The target was phosphopantetheine adenylyltransferase from Candidatus Colimorpha enterica.

Target sequence: MKNALITGSFDPVTVGHTDIIRRAAEIFDSVTVALCHNTEKKYMFTPEQREKLLTLAVSGMKNVKVAVCRGLVADFAAEVGASVIVRGIRNPVDSAYEADMATINRGLGSHPETVFLPSKPEFLHISSSYVRDMIKYRQPLDGIVPEEAAEYLRSLTV

Starting binder sequence: GDEVSEETEKSRKKIAREISKIPRRERRQVRKVIKEIIEEIDPDDEDSMKEAYYYVKRVASSGSPEVFDVLLLFLYFYQNKDSEQVKFMLRLLE

Backbone model:
């Protein structure tokens, strides 16, 4: 049985994230999507808001669980029994970076394998920071935030 | 419980080995780059970590080849929020 781990700050979750999560959920037996929080970083949304947005975003995926990553990601992967880390790749620089990080991870012992999923072309420009900019400039969020989370997200930004 | 895991010991041995390969005259610059990234780059922001990676590649291109390996190791622990290992690296690079 193969359990995948996907990590991120998800401030907020985007359609790019849910595309990767959905595809991982079709490949692996289960997926844990872990919200990571750095207590010294300013986030646009609170941990509770980000968790709710993420939970709504994946609500239609039966084998996906949302968790909060406490402490180090490596320890958390062991805690949730993750056998694979899944990451999305948007462009060639992302792939070089991710390949180097995966090489170091394997060289440090019994850490999980990393699997990369290419982002769909239509999502290459979509990141949490892109969404946050659209919110700041009061631009439409259609097509960049998961439909399941959109009503709640709009309620936080009015 | 055990305060230093087997994983932590393996990581520290790797860190020490890689840093020992850097000529002493370059350790100050490596330490400076690490501090700059910690100050300016949010490890939770994927685009920011990409910028750090590009910066690290550029810095390493003008130094000893081992500099790149040490800076990559730093980015790994920084991305994974392993502040203990980052502190350990900074101490060894003094």
């Amino acid at each position: 049985m193969k359990n995948a781990l996907i990590t991120g700050s998800f401030d907020p979750v985007t359609v790019g994230h849910t595309d990767i999560i959905r595809r991982a959920a079709e490949i692996f037996d289960s997926v844990t999507v872990a919200l990571c929080h750095n207590t010294e970083k300013k986030y646009m949304f609170t941990p509770e808001q980000r968790e709710k947005l993420l939970t709504l975003a994946v609500s239609g995926m039966k084998n996906v669980k949302v968790a909060v990553c406490r402490g180090l990601v490596a320890d958390f992967a062991a805690e949730v029994g993750a056998s694979v880390i899944v990451r999305g790749i948007r462009n060639p620089v992302d792939s070089a970076y991710e390949a180097d990080m995966a090489t170091i991870n394997r060289g440090l012992g019994s850490h999980p394998e990393t699997v990369f999923l290419p982002s769909k072309p239509e999502f290459l420009h979509i990141s949490s920071s892109y969404v946050r900019d659209m919110i700041k400039y009061r631009q439409p969020l259609d097509g960049i935030v998961p439909e399941e989370a959109a009503e709640y997200l709009r309620s936080l930004t009015v | 419980g055990d305060e230093v895991s087997e994983e932590t010991e393996k990581s520290r041995k790797k860190i020490a080995r890689e840093i020992s390969k850097i000529p002493r005259r370059e350790r100050r610059q490596v330490r400076k780059v690490i501090k700059e990234i910690i100050e300016e780059i949010d490890p939770d922001d994927e685009d920011s970590m990409k910028e750090a990676y590009y910066y690290v590649k550029r810095v390493a291109s003008s130094g000893s080849p081992e500099v790149f390996d040490v800076l990559l190791l730093f980015l790994y622990f920084y991305q994974n929020k392993d502040s203990e290992q980052v502190k350990f690296m900074l101490r060894l690079l003094e």

All structures and binding outcomes here are computed predictions, not measurements.

Round 1 introduced L72->R, L75->K and N80->M. The binder's predicted hold on the target became much looser. Binder L72 had rested against target D100, while L75 grazed target M101 and N80 grazed target L72 and V73. The variant could not be placed reliably, perhaps because two new charges faced a largely nonpolar surface. The starting design remained the incumbent, the best so far.

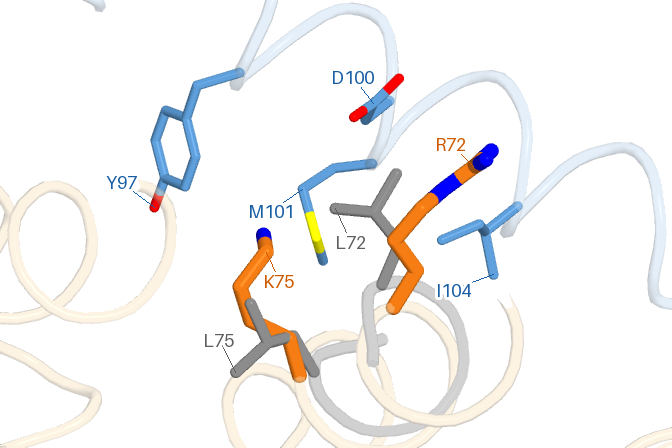
L72->R and L75->K near target Y97, D100, M101 and I104, with old side chains gray, new ones orange and target residues blue. Here and below, any dashes link polar atoms that lie close in one sampled model; some don't hold up in repeat predictions, and the text doesn't count them.

Carrying Y53->K, Y76->L and D82->N, the round 2 binder was impaired in predicted binding relative to the incumbent. The pose shifted. Binder K53 formed a salt bridge with target D100 but gave up the tyrosine's packing on A96 and D100. Binder L76 lost the contact with target L108 and the hydrogen bond to N105. Those losses may have outweighed a new hydrogen bond from binder N82 to the target's G71 backbone.

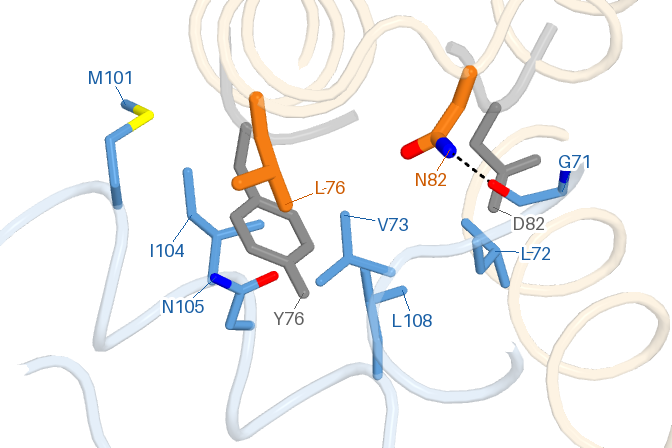
Y76->L and D82->N near target G71, L72, M101, I104, N105 and L108.

In round 3, the D42->E, D47->A and L73->I variant's modelled grip was about as tight as before. Binder positions 42 and 47 lost their salt bridges to target K41 and R90, while I73 settled against target I104. Either those bridges mattered little or the added packing offset them. The incumbent stayed.

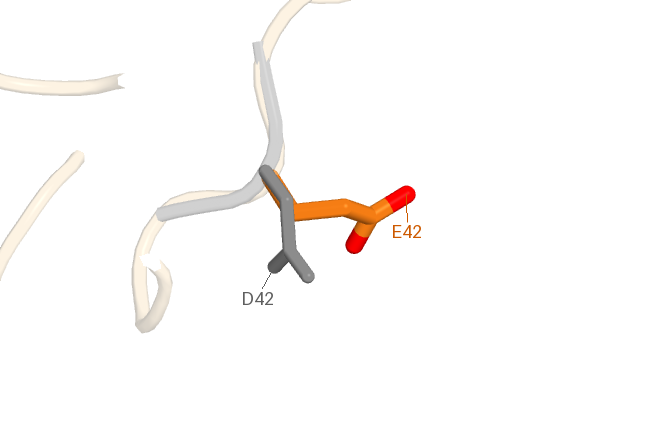
D42->E, with the old binder laid onto the new pose and no target residue close enough to draw.

For K10->F, M49->Y and L72->H in round 4, the computed outcome against the incumbent was a large loss. The original side chains had grazed target L108, lain against Y97 and lain against D100, respectively. With three rings in their place, no dependable pose emerged, so the cause could not be located.

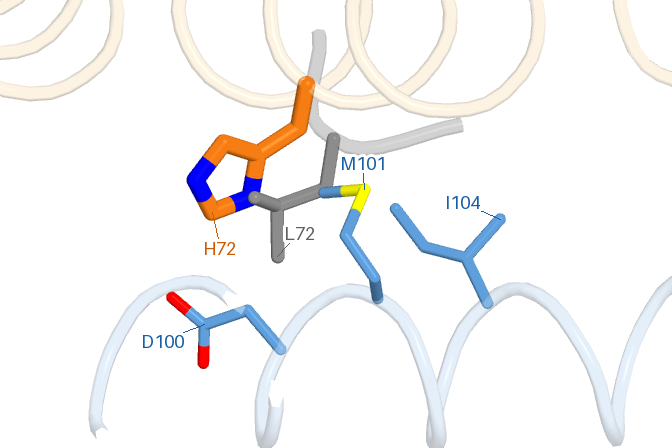
L72->H near target D100, M101 and I104.

Compared with the incumbent, the round 5 binder, carrying L72->I and Y76->V, showed a gain in predicted affinity. Binder position 72 moved from target D100 to I104. V76 kept the tyrosine's packing on target M101 and I104 but left N105 and L108. The pose shifted, and binder I38, E39 and I41 gained backbone hydrogen bonds to target K41. The compact, branched pair may have let the helix sit better on this nonpolar patch. Both substitutions were carried forward.

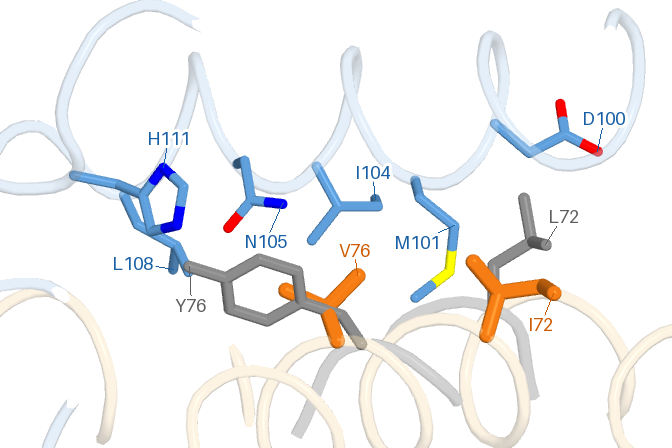
Y76->V and L72->I near target D100, M101, I104, N105 and L108.

In round 6, K35->L, I41->Y and F77->V made predicted binding stronger. Binder V77 lay against target L72, whereas the phenylalanine had met L108. Neither L35 nor Y41 made a lasting contact, and the recent backbone bonds to target K41 disappeared. In the shifted pose, however, the binder's first helix engaged, with E7 against target D75 and A78 and S11 hydrogen-bonded to D75. That may explain the gain, and all three substitutions entered the incumbent.

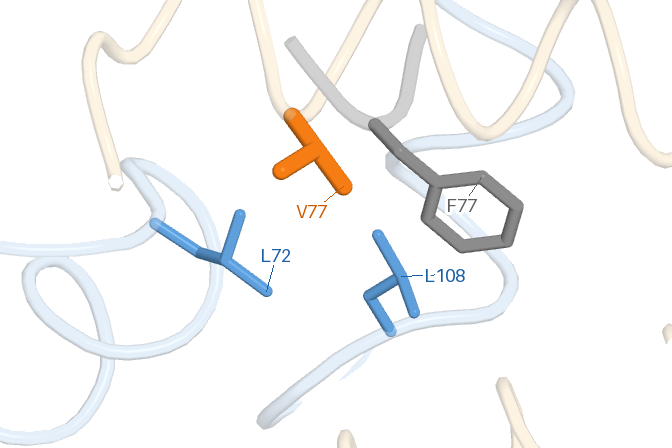
F77->V near target L72 and L108.

Round 7 introduced K14->E, V77->K and K81->G. The modelled hold on the target became far looser. Binder E14 only brushed target L108, where the lysine had packed. K77 left target L72, and G81 had no side chain to lay against target C36, H37 and N38. The pose moved and binder S11 lost its bond to target D75, so several supports failed together.

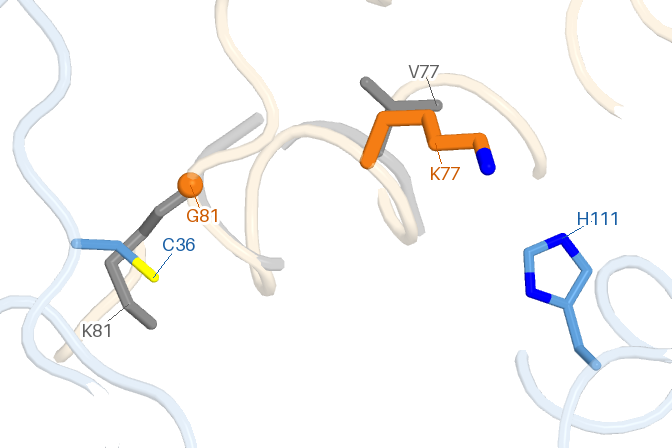
K81->G and V77->K near target C36 and H111, with the old binder laid onto the new pose.

With D42->S and L73->M, the round 8 binder was predicted to bind less well than the incumbent. Binder S42 could not keep the salt bridge to target K41, and M73 retained target I104 but lost L108. Binder D44 also lost its hydrogen bond to target Y43. Either substitution could have been responsible.

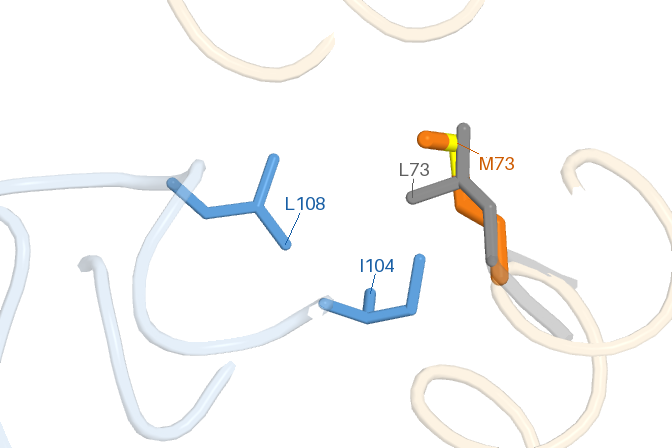
L73->M near target I104 and L108.

In round 9, the T8->R and S11->K variant's computed grip was looser than before. Binder S11 had hydrogen-bonded to target D75 and the G109 backbone, but the long lysine merely grazed L108. Binder R8 brushed target L72 instead of D75, and E7 came away from D75 and A78. Neither positive charge paired with the acidic D75, suggesting that fit mattered more here than charge.

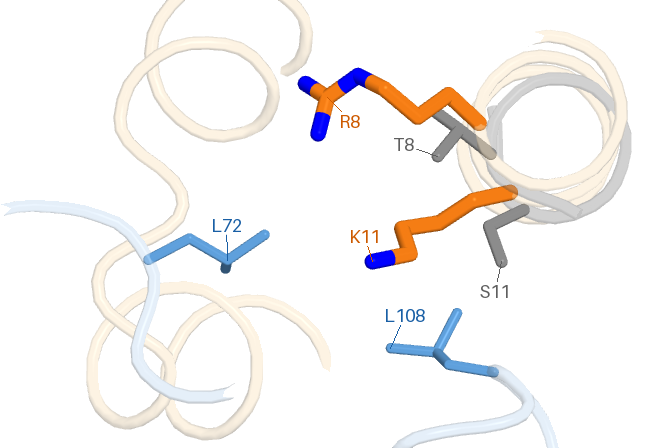
S11->K and T8->R near target L72 and L108, with the old binder laid onto the new pose.

The predicted outcome for D44->S, M49->I and V77->F in round 10 was a heavy loss against the incumbent. Binder D44 had hydrogen-bonded to target S9 and Y43 and formed a salt bridge with K41, whereas serine only touched N38. Binder I49 still met target Y97, and F77 reached both target L72 and L108. The broken polar network was a plausible cause, although binder S11 and K14 lost contacts too.

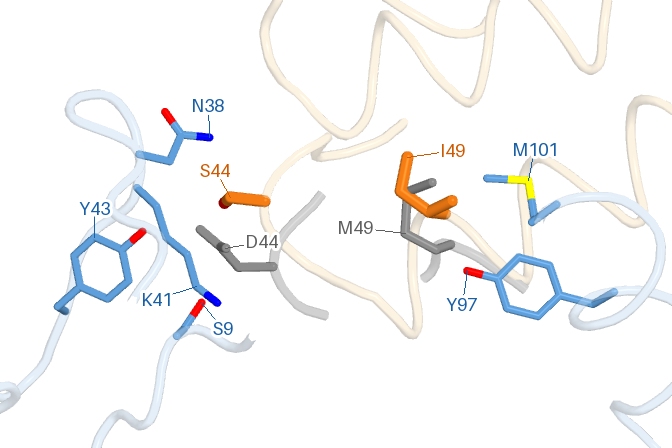
D44->S and M49->I near target S9, N38, K41, Y43, Y97 and M101.

Beside the incumbent, the round 11 binder, carrying S11->I, K50->D and Q79->R, showed a loss of predicted affinity. Binder I11 traded two hydrogen bonds for packing on target L108. D50 replaced a salt bridge to target D94 with a like-charge encounter. R79 paired with target E98 but also lay close to the positive R87. The pose shifted, and repulsion at both sites may have contributed.

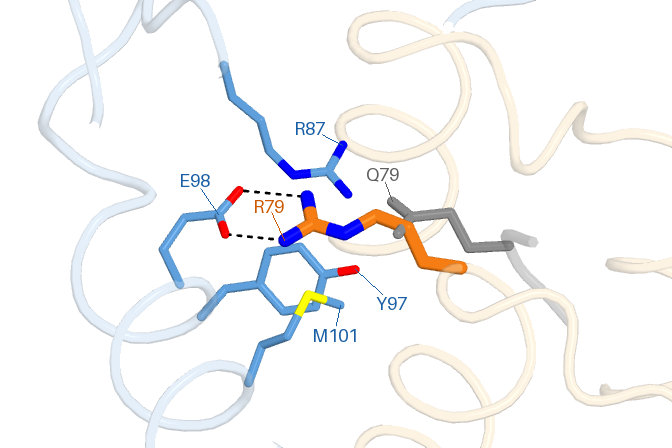
Q79->R near target R87, Y97, E98 and M101.

In round 12, D42->T, V76->F and K81->R made modelled binding much weaker. The original residues had engaged target K41, the M101 and I104 patch, and C36 through N38, respectively. The variant had no trustworthy pose. A phenyl ring might have crowded the space where valine sat, but no contacts were available to confirm this.

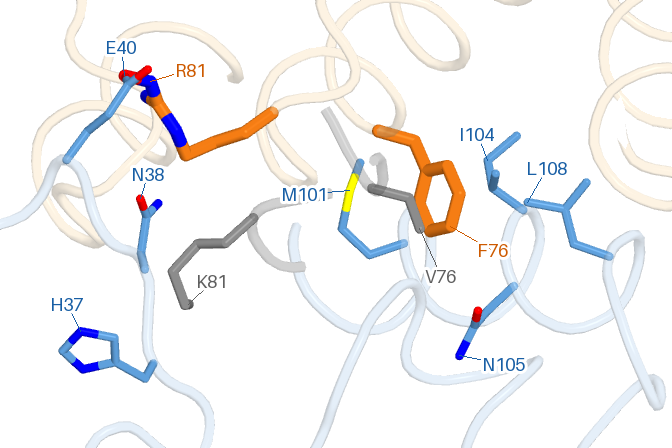
V76->F and K81->R near target H37, N38, M101, I104, N105 and L108.

Round 13 introduced T8->K, Q79->D and D82->K. The predicted hold was neither appreciably tighter nor looser. Binder D79 exchanged a hydrogen bond to target Y97 for a salt bridge with R87. K82 bonded to the target backbone at C69 and G71 instead of L72, and K8 grazed target D75 as threonine had. These looked like even trades, and the incumbent stayed.

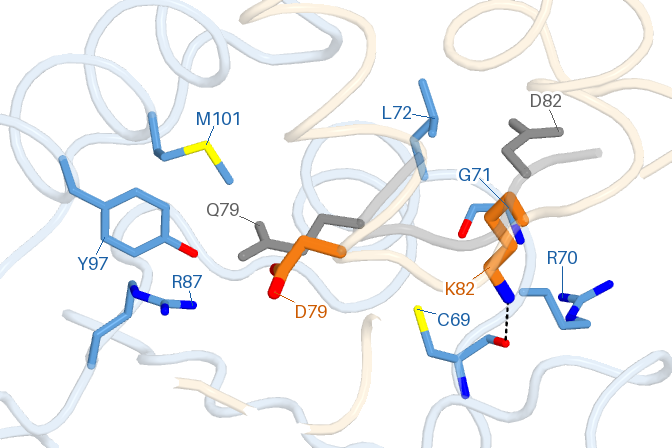
D82->K and Q79->D near target C69, G71, L72, R87, Y97 and M101.

Carrying K14->R and F68->L, the round 14 binder was severely impaired in computed binding relative to the incumbent. Binder R14 kept target L108 and added a hydrogen bond to the G107 backbone, while L68 lost only a faint contact with target D100. Binder D44 and K81 let go of target Y43 and H37, but the contacts did not explain so large a drop.

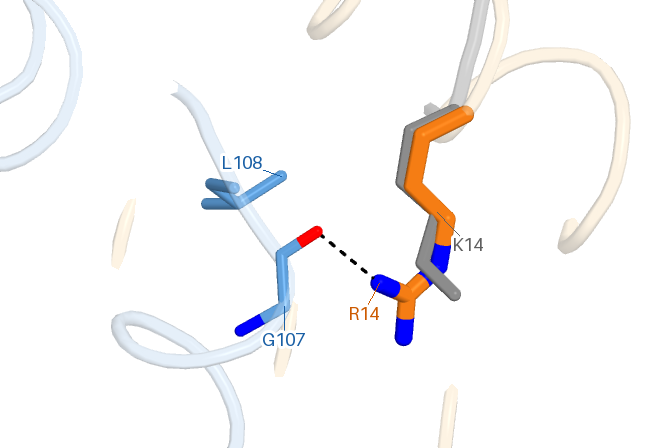
K14->R near target G107 and L108.

In round 15, the D44->Q, Y54->V and I72->L variant's predicted grip was looser than the incumbent's. Binder positions 54 and 72 kept their partners, target V93 for the first and D100 and I104 for the second. Q44, like serine earlier, lost target S9, K41 and Y43 and touched only N38, suggesting that the site suited a short, acidic side chain. The binder's first helix also lost contacts with target D75 and A78.

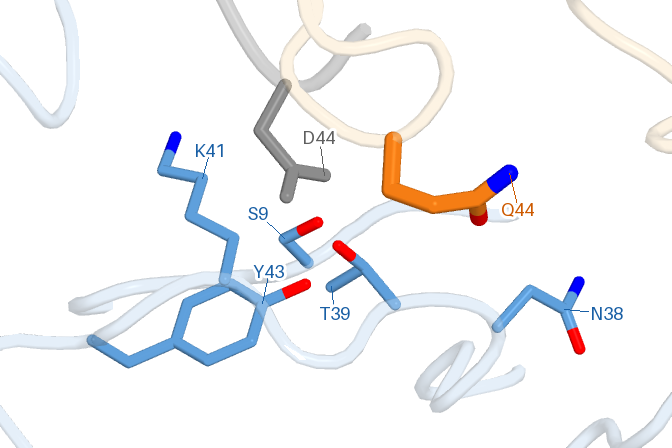
D44->Q near target S9, N38, K41 and Y43.

For Y53->W, D69->T and Q79->S in round 16, the modelled outcome against the incumbent was a gain. Binder W53 kept the packing on target A96, Y97 and D100 and the hydrogen bond to D100, though not the bond to the A96 backbone. T69 still only grazed target I104, and S79 gave up the hydrogen bond to target Y97. The broader indole may have covered its site better, but the contacts offered no clear explanation. All three substitutions were carried forward.

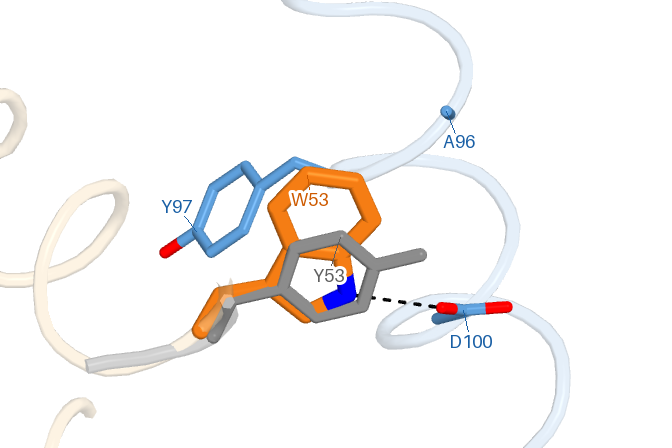
Y53->W near target A96, Y97 and D100.

Compared with this incumbent, the round 17 binder, carrying L73->M and S79->R, showed a large loss of predicted affinity. Binder M73 kept target I104 and L108. R79 gained a hydrogen bond to target Y97 and a salt bridge with E98, but again sat beside R87. Repulsion there, together with binder E7 and S11 losing contacts, may have outweighed the new bonds.

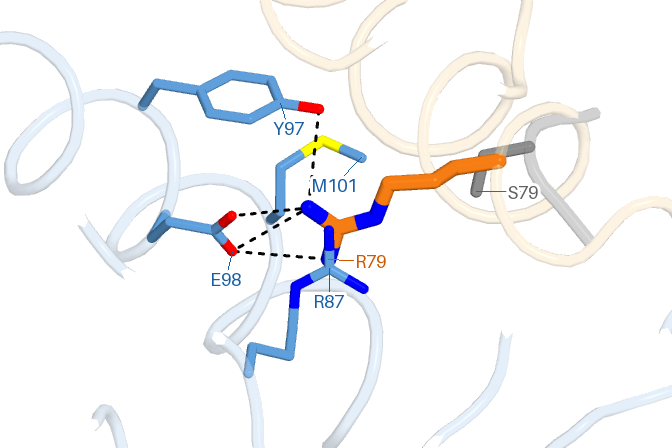
S79->R near target R87, Y97, E98 and M101.

The round 16 design was the best overall and was predicted to bind far better than the start, with a confidently modelled interface. It carried K35->L, I41->Y, Y53->W, D69->T, L72->I, Y76->V, F77->V and Q79->S.

Final binder sequence: GDEVSEETEKSRKKIAREISKIPRRERRQVRKVILEIIEEYDPDDEDSMKEAWYYVKRVASSGSPEVFTVLILFLVVYSNKDSEQVKFMLRLLE

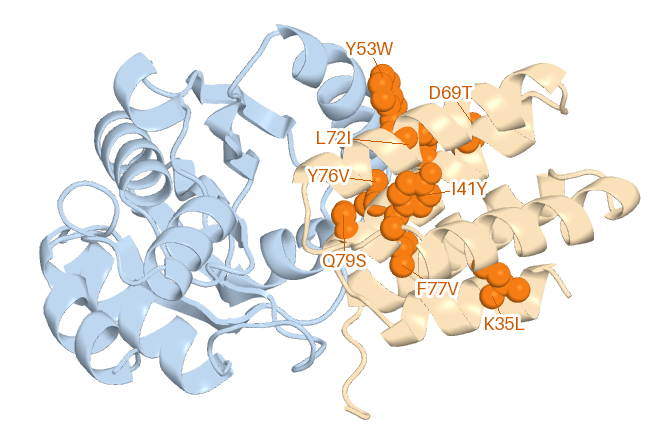
The whole final complex, with the target pale blue, the binder pale orange and side chains that differ from the start as orange spheres.

Because substitutions always came in groups, the lessons for single positions are inferences. The predictions favor a nonpolar core of binder I72, L73, L75 and V76 against target M101, I104 and L108, with binder V77 on target L72. Beside it, they favor an aromatic residue at binder position 53 that covers target A96 and Y97 and hydrogen-bonds to D100.

Around that core, they favor short polar residues at binder positions 8 and 11 for target D75, and aspartate at 44 for target S9 and Y43. Lysines suited binder positions 14, 50 and 81, facing target L108, D94 and N38, respectively. Position 79 was compatible with a small or acidic residue.

The predictions argue against like charges, notably an acid at binder position 50 beside target D94 or arginine at 79 beside target R87. Arginine or histidine at binder position 72, methionine at 73, phenylalanine at 76 and replacements of S11, K14 or D44 also appeared only in variants predicted to bind more weakly.